# Side-chain requirements of a minibinder against phospholipase YtpA

The target was phospholipase YtpA from Pseudomonadota.

Target sequence: MNNNYTFYLPKVTPVATLLIVHGMAEHQGRYQPFAQFLANHDIAVLTFDHLGHGQQAYDNGCLGYMGNPNPAELMIDHVMAHAQLIAEKYPDIPHFILGHSMGSFIVRCILQRYGEQFAGAIIMGTSDFNPLVNLFVPVTKNLNHFSTRRTNPVLDKILKQFNNLPFRKEPDLQGFNWLNSDPKQVKAYLDDKLCGFQFTNNGYFALMSLMQAGTNKHWYQQVPRQLPLLFVSGKDDPVGQMGKGIPRIVKRLQQNNFASVSMQQYEAMRHEILLEPNHQQVYDDILAWLTHHIH

Starting minibinder sequence: MFRFPDTPRERRRREARWELLARLLRQAEGVRVPGGGDDDDDDYVVIPYNDDVPAFPYEDPEYQRLVREELEEYERRERRR

Computed backbone of the complex, before any changes:
């Protein structure tokens, strides 16, 4: 399928919209069951492929290349362009945004500038700040300048080993054991030509820039205090520091006068909670939260 | 990634960039409808209108000009700081 984006439409006039911002080295198609579930409950959903992701990037040989100049900024603009498409189609109903993993960093950046455009945000599989990001931003900036389109096996290996460390005693699934508690789901990820690819140095510069801007200790300062926020994550997700990072983020927001901050952590789930065996619980919880905040 | 102060003018310029990208993207929209229920079950995809749409909307020359202008403005402000 060679479309830029996909609307999942209810049969009736939708009561709200959701923009889904996918994670690193995946694509919009992985969200179809969740998007269809929400559309069956009167929520119009838009999915799209990030720059350097999806079938179009694959066909053009640019997986993991987001563009220049300033690839993180291009990715934010690209998300906001899709938010514009939604606003033009449905100007009079509430608009929600969901970001998973890298997409959660993008959403956290977007809320700092454009949070007033949304009725609420769902922040999935996110991370609390890691100071090593401050080192990797200038390193990847230089790599983007001098070696833009080359893949980076060293950074790829570092990220995989860091995320897979808690699972090192399991049979190795090419360093992706952290994605899902079910090995069959990890195999499906590995067998998908649009998943699991290495980023170029350009892509790593984008990722590190988004992490720095989206997770630093002051990230929330310009986020509207009345904006409802839902944090969802697996308890066994290394990106969320194995269940420890997300409570720290939520507590910090509650201490800074945010009116509505909700959190759900799922026992025995890893990174990709929408694809875990017990994903129906995640679907139901997200739908309930959305329904509660529709006005 | 840098956060800099936004004037209403700067915000409107960024919104103009999104409107341009949104226009370029519209030409390849997919649509799915729940229980659209013929032989195709729950899914239906609406096919793109125009093969002249650039494969990479962010490479559009006007979009690139707007992005580079903002970056140059940001870098000038950083040097004055």
């Amino acid at each position: 399928m060679n479309n830029n984006y996909t609307f999942y439409l209810p049969k009736v006039t939708p009561v709200a919209t959701l923009l889904i911002v996918h994670g690193m080295a995946e694509h919009q198609g992985r969200y179809q069951p969740f998007a269809q579930f929400l559309a069956n409950h009167d929520i119009a959903v838009l999915t799209f492929d990030h720059l350097g992701h999806g079938q179009q990037a694959y066909d053009n040989g640019c997986l993991g290349y987001m563009g220049n100049p300033n690839p993180a900024e291009l990715m934010i603009d690209h998300v906001m362009a899709h938010a514009q498409l939604i606003a033009e189609k449905y100007p009079d109903i509430p608009h929600f945004i969901l970001g998973h993993s890298m997409g959660s960093f993008i959403v956290r950046c977007i809320l700092q500038r454009y949070g007033e455009q949304f009725a609420g945000a769902i922040i999935m599989g996110t991370s609390d700040f890691n100071p090593l990001v401050n080192l990797f931003v200038p390193v990847t900036k230089n790599l983007n300048h001098f070696s833009t389109r080359r893949t980076n096996p060293v950074l790829d290996k570092i990220l995989k080993q860091f995320n897979n460390l808690p699972f090192r005693k399991e049979p190795d699934l090419q360093g992706f054991n952290w994605l899902n508690s079910d090995p069959k789901q990890v195999k499906a990820y590995l067998d998908d030509k649009l998943c699991g690819f290495q980023f170029t140095n350009n892509g790593y510069f984008a990722l590190m820039s988004l992490m720095q801007a989206g997770t630093n200790k002051h990230w929330y300062q310009q986020v509207p205090r009345q904006l409802p926020l839902l944090f969802v994550s697996g308890k066994d997700d290394p990106v969320g520091q194995m269940g420890k990072g997300i409570p720290r983020i939520v507590k910090r927001l509650q201490q800074n006068n945010f009116a509505s901050v909700s959190m759900q952590q799922y026992e025995a789930m890893r990174h990709e909670i929408l694809l875990e065996p017990n994903h129906q619980q995640v679907y139901d919880d997200i739908l309930a939260w959305l329904t509660h905040h529709i006005h | 990634m840098f956060r800099f102060p936004d004037t209403p003018r700067e915000r409107r310029r960024r919104e103009a960039r999104w409107e341009l990208l949104a226009r370029l993207l519209r030409q390849a929209e997919g649509v799915r409808v729940p229980g659209g229920g013929d032989d195709d079950d729950d899914d239906y995809v609406v096919i793109p209108y125009n093969d002249d749409v650039p494969a990479f909307p962010y490479e559009d020359p006007e979009y690139q000009r707007l992005v580079r202008e903002e970056l140059e403005e940001y870098e000038r402000r950083e040097r004055r700081r």

All structures and effects on binding described here were inferred by computation, and none was measured.

## The helical contacts

The first step made two swaps in the binder's first helix, Arg11 to Asn and Glu15 to Asp. Arg11 had formed a salt bridge with target Glu116 and a hydrogen bond to the backbone of target Arg113, while Glu15 only grazed target Gln117. The pair was predicted to be strongly deleterious, and the starting sequence remained the working design. No reliable bound arrangement emerged. Asparagine lacks the reach and charge of arginine, which may have mattered, although the two swaps could not be judged separately.

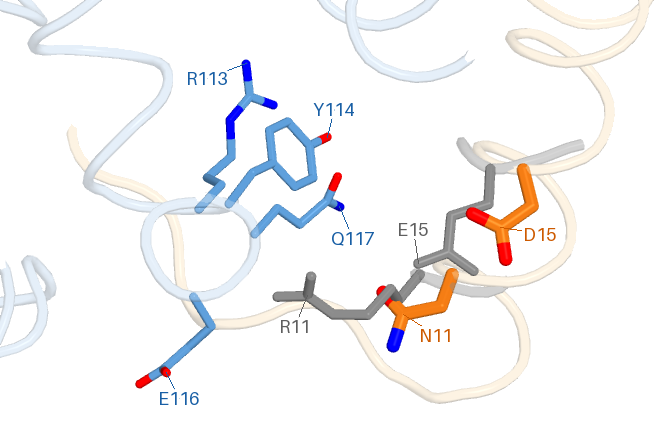
Arg11 to Asn and Glu15 to Asp near target Arg113, Glu116 and Gln117, with old side chains gray, new ones orange and target residues blue. Here and below, any dashes link polar atoms that lie close in one sampled model; only those that persist from model to model count as bonds in the text.

The second step changed Tyr63 to Phe in the binder's second helix. The tyrosine had rested against target Leu74 and Asp77 and hydrogen-bonded to the latter. This swap was predicted to be very harmful, and the binder could no longer be placed with confidence. Since phenylalanine keeps the ring and lacks only the hydroxyl, the bond to the aspartate was probably an important anchor.

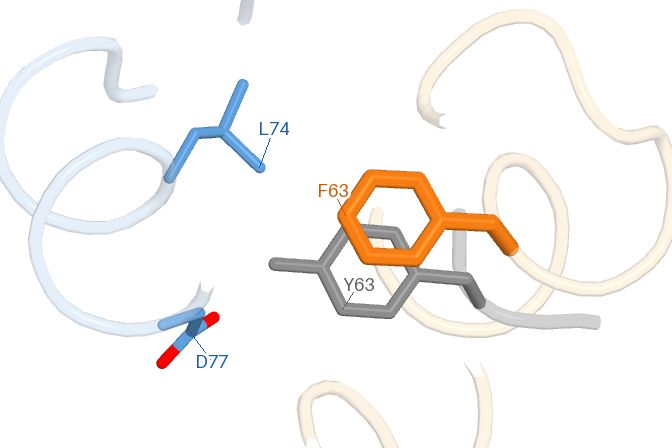
Tyr63 to Phe beside target Leu74 and Asp77.

The third step combined Glu15 to Lys with Gln64 to Arg. Glu15 lay at the fringe of the interface by target Gln117, and Gln64, in the second helix, hydrogen-bonded to the backbone of target Asn68. Together they were predicted to be strongly deleterious, leaving no dependable model of the complex. Arginine may have fitted the backbone site poorly, or the added positive charge may have been unwelcome, but neither explanation was tested alone.

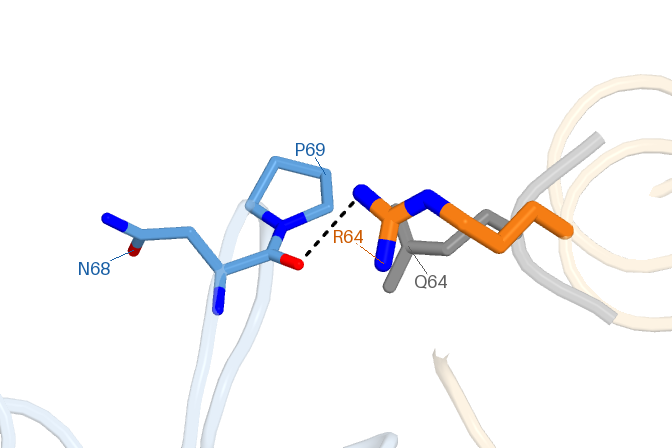
Gln64 to Arg beside target Asn68 and Pro69.

## The strand and the loops

In the fourth step, Tyr44 to Phe in the binder's strand accompanied Asp51 to Gly in the following loop. Neither original residue had touched the target consistently. The combination was predicted to be beneficial, and both swaps entered the working design.

The binder settled into a different position, with Phe44 against target Gln36, Ala39 and Asn40, and Gly51 just brushing target Asn2 and Asn4. Binder Leu25 and Asp42 gained backbone hydrogen bonds to target Tyr5 and Lys11, respectively, while binder Ala55 lost one to target Gln56. In this arrangement the binder's strand paired with the target's N-terminal strand. Removing a hydroxyl may have made the ring easier to bury, and glycine may have eased the turn out of the strand, but the credit could not be divided.

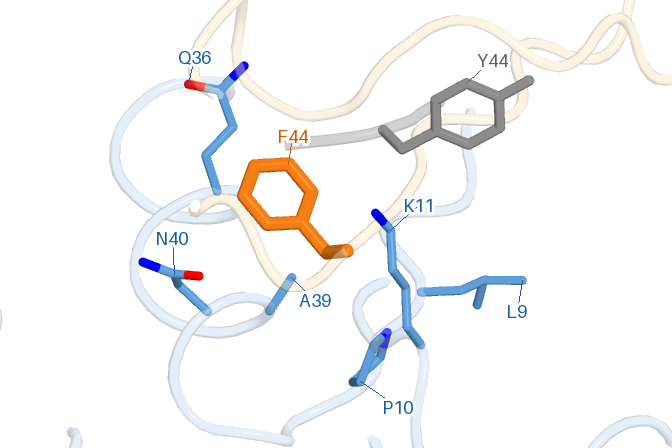
Tyr44 to Phe near target Gln36, Ala39 and Asn40, with the old binder laid onto the new pose.

The fifth step changed Asp40 to Pro in the loop before the strand, where the aspartate had no lasting contact with the target. The swap was predicted to be highly harmful. Proline made no steady contact either, yet the binder moved, and the backbone hydrogen bond of its Leu25 switched from target Tyr5 to Asn4. Local contacts did not explain the result, though proline might have restricted the loop's path into the strand.

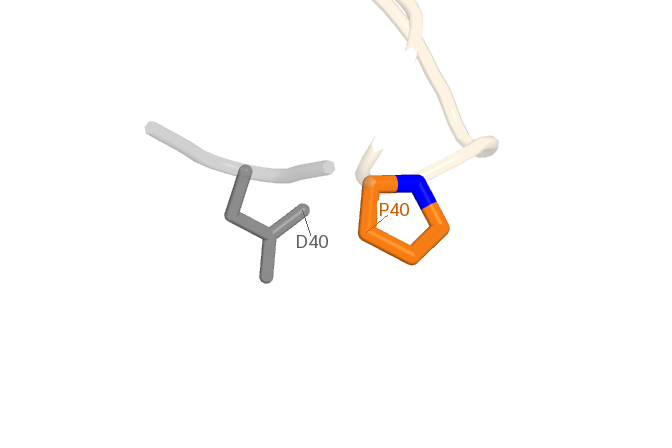
Asp40 to Pro, with the old binder laid onto the new pose and no target residue near enough to draw.

Phe56 to Tyr and Tyr63 to Gln made up the sixth step. Phe56, in the loop after the strand, had leaned on target Asn60, while Tyr63 held target Leu74 and Asp77. The predicted effect was strongly deleterious, and no trustworthy pose was found. Glutamine can form hydrogen bonds but lacks the ring and reach of tyrosine. This agreed with a need for both ring and hydroxyl at position 63, although the swap at 56 may have contributed.

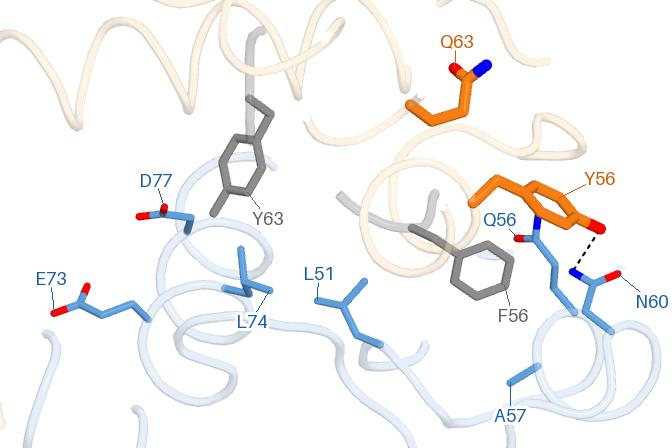
Phe56 to Tyr and Tyr63 to Gln, with target residues including Asn60, Leu74 and Asp77.

The seventh step changed Tyr58 to Leu in that same loop, where the ring had lain across target Tyr65, Met66, Gly67 and Leu74. Leucine was predicted to be very harmful. It kept target Tyr65 and Met66 and reached Leu51, but lost Gly67 and Leu74 as the binder shifted. A shorter, branched side chain probably could not cover this surface as tyrosine had.

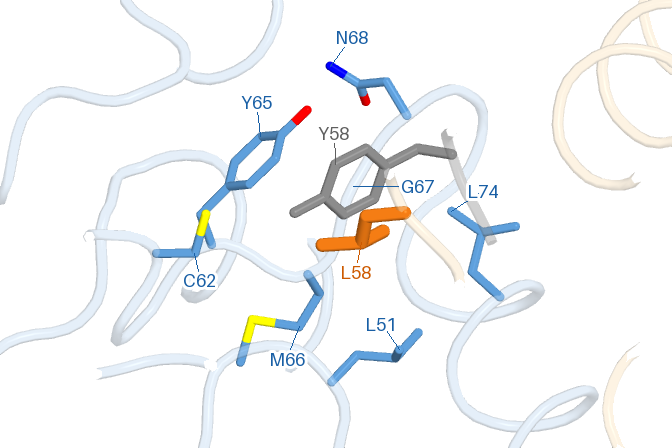
Tyr58 to Leu among target Leu51, Tyr65, Met66, Gly67 and Leu74.

The eighth step paired Phe4 to Trp with Tyr49 to Ala. Phe4, in the binder's N-terminal loop, had touched target Gln112, Arg113 and Gln222. Tyr49, in the strand, had made backbone hydrogen bonds with target Asn3, Asn4 and Tyr5 and rested on target Tyr5 and Phe7. These swaps were predicted to be deleterious. The binder moved, Trp4 kept only target Gln112 and Arg113, and Ala49 held no steady contact. Loss of aromatic packing may have loosened the strand, though a cost from the tryptophan could not be excluded.

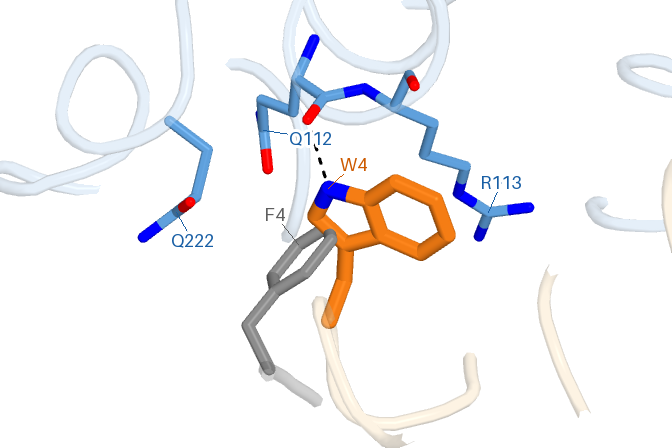
Phe4 to Trp near target Gln112, Arg113 and Gln222.

The ninth step introduced Asp43 to Glu and Ile47 to Leu. Asp43, just before the strand, had paired its backbone with that of target Lys11 and also bonded to target Asn40, while Ile47 paired with target Phe7. The change was predicted to be harmful. Neither new residue stayed in contact, and the binder was displaced. Side chains can influence backbone bonds indirectly: isoleucine, branched at its beta carbon, favors an extended strand more than leucine does, which might account for part of the loss.

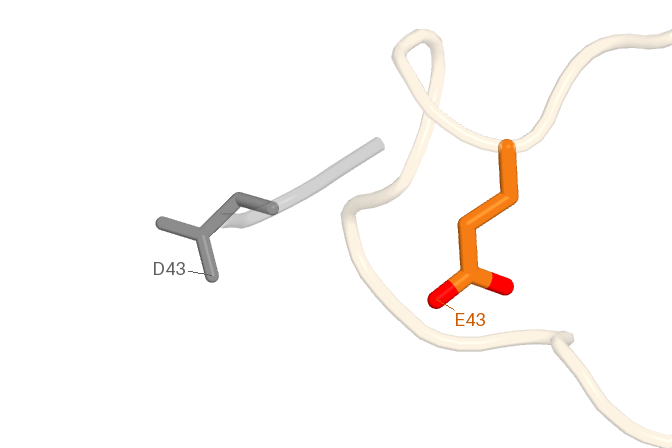
Asp43 to Glu, with the old binder superposed on the new pose and no target residue within drawing range.

In the tenth step, Ile47 to Lys came with Arg68 to Gln. Ile47 had been the strand partner of target Phe7, and Arg68, in the second helix, had lain against target Pro69. The result was predicted to be strongly deleterious. Lys47 only skimmed target Asn3, Tyr5 and Thr6, Gln68 scarcely reached Pro69, and binder Leu25 lost its hold on target Tyr5 and Ala81. Weaker strand pairing was again plausible, possibly compounded by thinner packing at the helix.

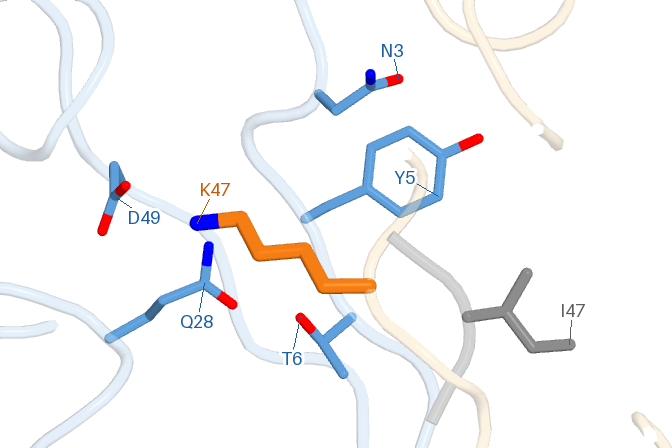
Ile47 to Lys near target Asn3, Tyr5 and Thr6, with the old binder laid onto the new pose.

## The first helix and the outlying contacts

The eleventh step changed Trp18 to Tyr in the first helix, where the indole had sat against target Asp77, Met80, Ala81 and Gln84. This single swap was predicted to be helpful and joined Phe44 and Gly51 in the working design. Tyr18 kept target Asp77 and Met80, exchanged Ala81 and Gln84 for Tyr114, and formed a hydrogen bond to target Gln117. Farther away, binder Pro48 gained a contact with target Asn3. Tyrosine probably suited the site because its ring preserved packing between two target helices while its hydroxyl reached a polar partner.

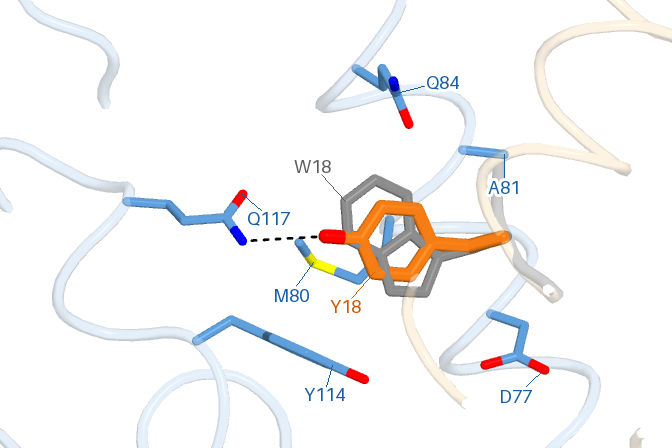
Trp18 to Tyr among target Asp77, Met80, Tyr114 and Gln117.

The twelfth step combined Phe4 to Trp with Ile47 to Glu. Phe4 now touched only target Gln222, and Ile47 still paired with target Phe7. The pair was predicted to be harmful. Neither replacement kept a stable contact, and as the binder shifted, its Asp42 and Asp43 lost their backbone bonds to target Lys11. Glutamate favors strands less than isoleucine does, so the pairing may have frayed, although its effect was not isolated.

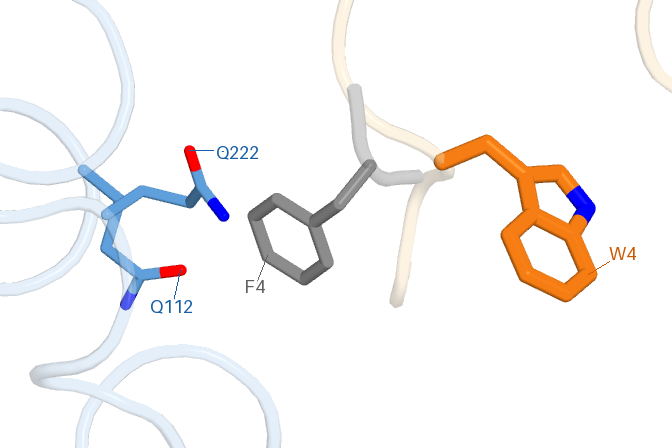
Phe4 to Trp near target Gln112 and Gln222.

The thirteenth step changed Arg26 to Gln in the first helix. The arginine had rested on target Leu85 and formed a salt bridge with target Glu88. Glutamine was predicted to be deleterious here. It retained the Leu85 contact but could not supply the charge, and binder Arg23 paired with Glu88 instead. That substitute bridge apparently did not make up for the original.

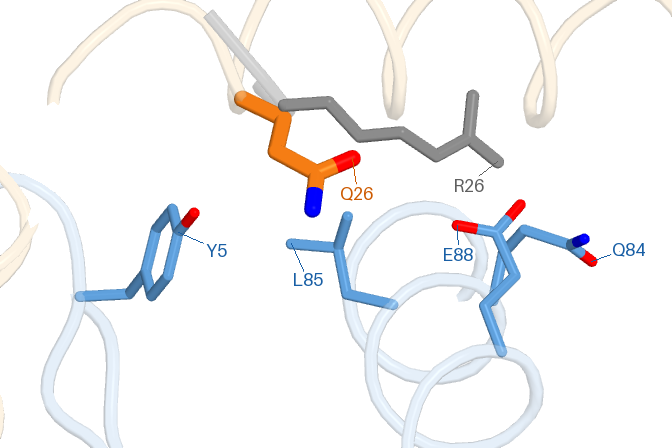
Arg26 to Gln beside target Leu85 and Glu88.

Ile47 to Glu recurred in the fourteenth step, alongside Tyr58 to Phe. Ile47 had bonded to the backbone of target Phe7, and Tyr58 had covered target Leu51, Met66, Gly67 and Leu74. This combination was predicted to be very harmful. Glu47 disengaged, and binder Asp42 lost its bond to target Lys11, whereas Phe58 kept the tyrosine's partners and added target Tyr65. The visible damage lay mainly around the strand, but the larger penalty than in the twelfth step suggested that the missing hydroxyl might also matter.

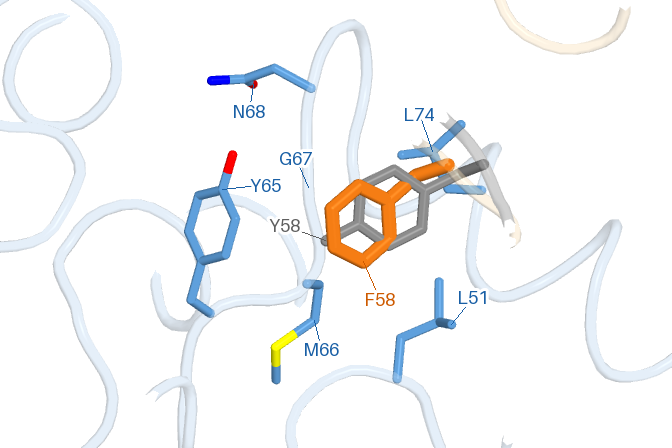
Tyr58 to Phe among target Leu51, Tyr65, Met66, Gly67 and Leu74.

The fifteenth step changed Arg11 to Gln alone, at the first-helix position that engaged target Glu116 and the backbone of target Arg113. The swap was predicted to be deleterious. Gln11 preserved the hydrogen bond and leaned on target Tyr114, but the salt bridge disappeared. As with asparagine in the first step, a neutral amide seemed an inadequate replacement for the positive charge.

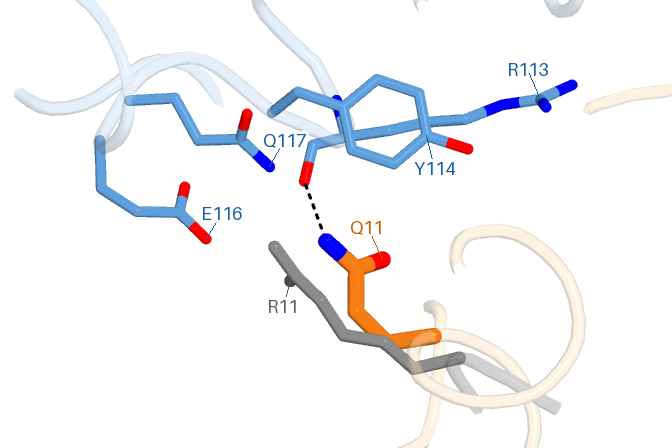
Arg11 to Gln near target Arg113, Tyr114 and Glu116.

## Aromatic residues of the loops and strand

The sixteenth step brought together Phe4 to Trp and Tyr58 to Phe. Phe4 had touched target Gln222, and Tyr58 target Leu51, Met66, Gly67 and Leu74. Their joint effect was predicted to be strongly deleterious. Trp4 moved onto target Gln112 and Arg113, Phe58 kept the same partners, and binder Asn50 let go of target Asn2 and Asn3. These modest changes did not explain so large a penalty. Both designs containing Phe58 fared very poorly, which cast suspicion on it, although it was never tried alone.

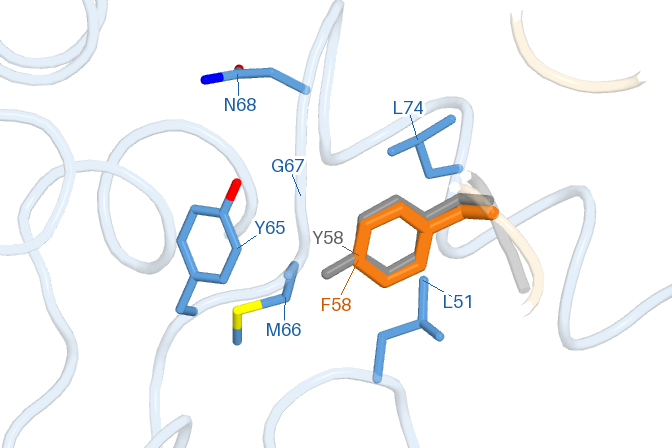
Tyr58 to Phe beside target Leu51, Met66, Gly67 and Leu74.

The seventeenth step made the swaps Tyr49 to Trp and Pro57 to Asn. Tyr49 had paired with the backbone of target Asn4 and Tyr5 and lain against target Tyr5 and Phe7, while Pro57, in the following loop, lightly touched target Leu51. The two were predicted to be highly harmful. Neither new residue held a contact in the repositioned binder, despite new hydrogen bonds from binder Arg14 to target Tyr114 and from binder Tyr58 to target Asp77. The indole may have been too bulky for the site, or the loop may have needed proline's rigidity.

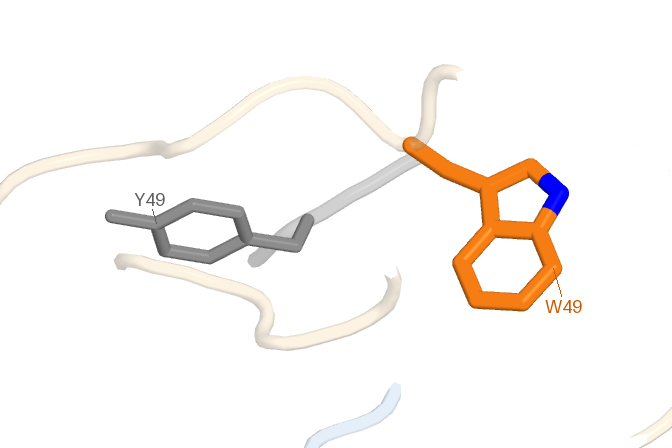
Tyr49 to Trp, with the old binder laid onto the new pose and no target residue close enough to show.

## The assembled interface

The best design overall came from the eleventh step and carried Trp18 to Tyr, Tyr44 to Phe and Asp51 to Gly. Relative to the start, these swaps together were predicted to be strongly beneficial, and the interface was modelled with confidence.

Final minibinder sequence: MFRFPDTPRERRRREARYELLARLLRQAEGVRVPGGGDDDDDDFVVIPYNGDVPAFPYEDPEYQRLVREELEEYERRERRR

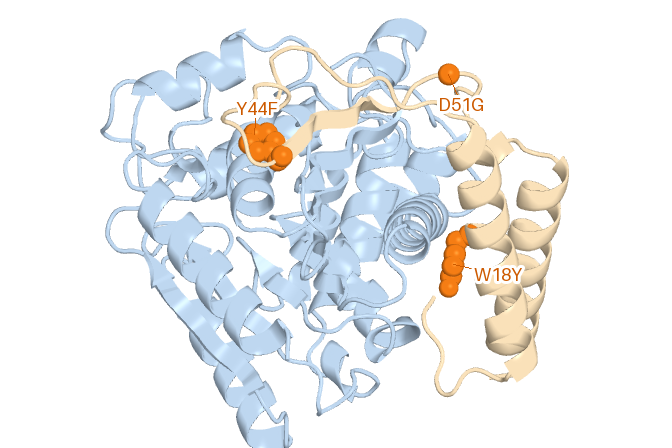
The final complex, with the target pale blue, the binder pale orange and side chains that differ from the start as orange spheres.

Along the first helix, the predictions favored arginines at binder positions 11 and 26, facing target Glu116 and Glu88, and a tyrosine at 18 that could both pack and bond to target Gln117. In the second helix they favored Tyr63, whose hydroxyl engaged target Asp77, and in the preceding loop Tyr58, lying over target Met66 and Gly67.

The predictions also favored a binder strand paired with the target's N-terminal strand. Here the evidence came from combined swaps, and pointed to a nonpolar ring at 44, a beta-branched isoleucine at 47, a tyrosine at 49 and a flexible glycine at 51.

The changes to avoid, by these predictions, were neutralizing either arginine, replacing the tyrosines at 58 or 63, placing proline at 40 and weakening the strand pairing. Tryptophan at 4 appeared only in disfavored combinations. Even chemically similar replacements warranted caution, since removing a single hydroxyl at binder position 63 carried a large predicted cost.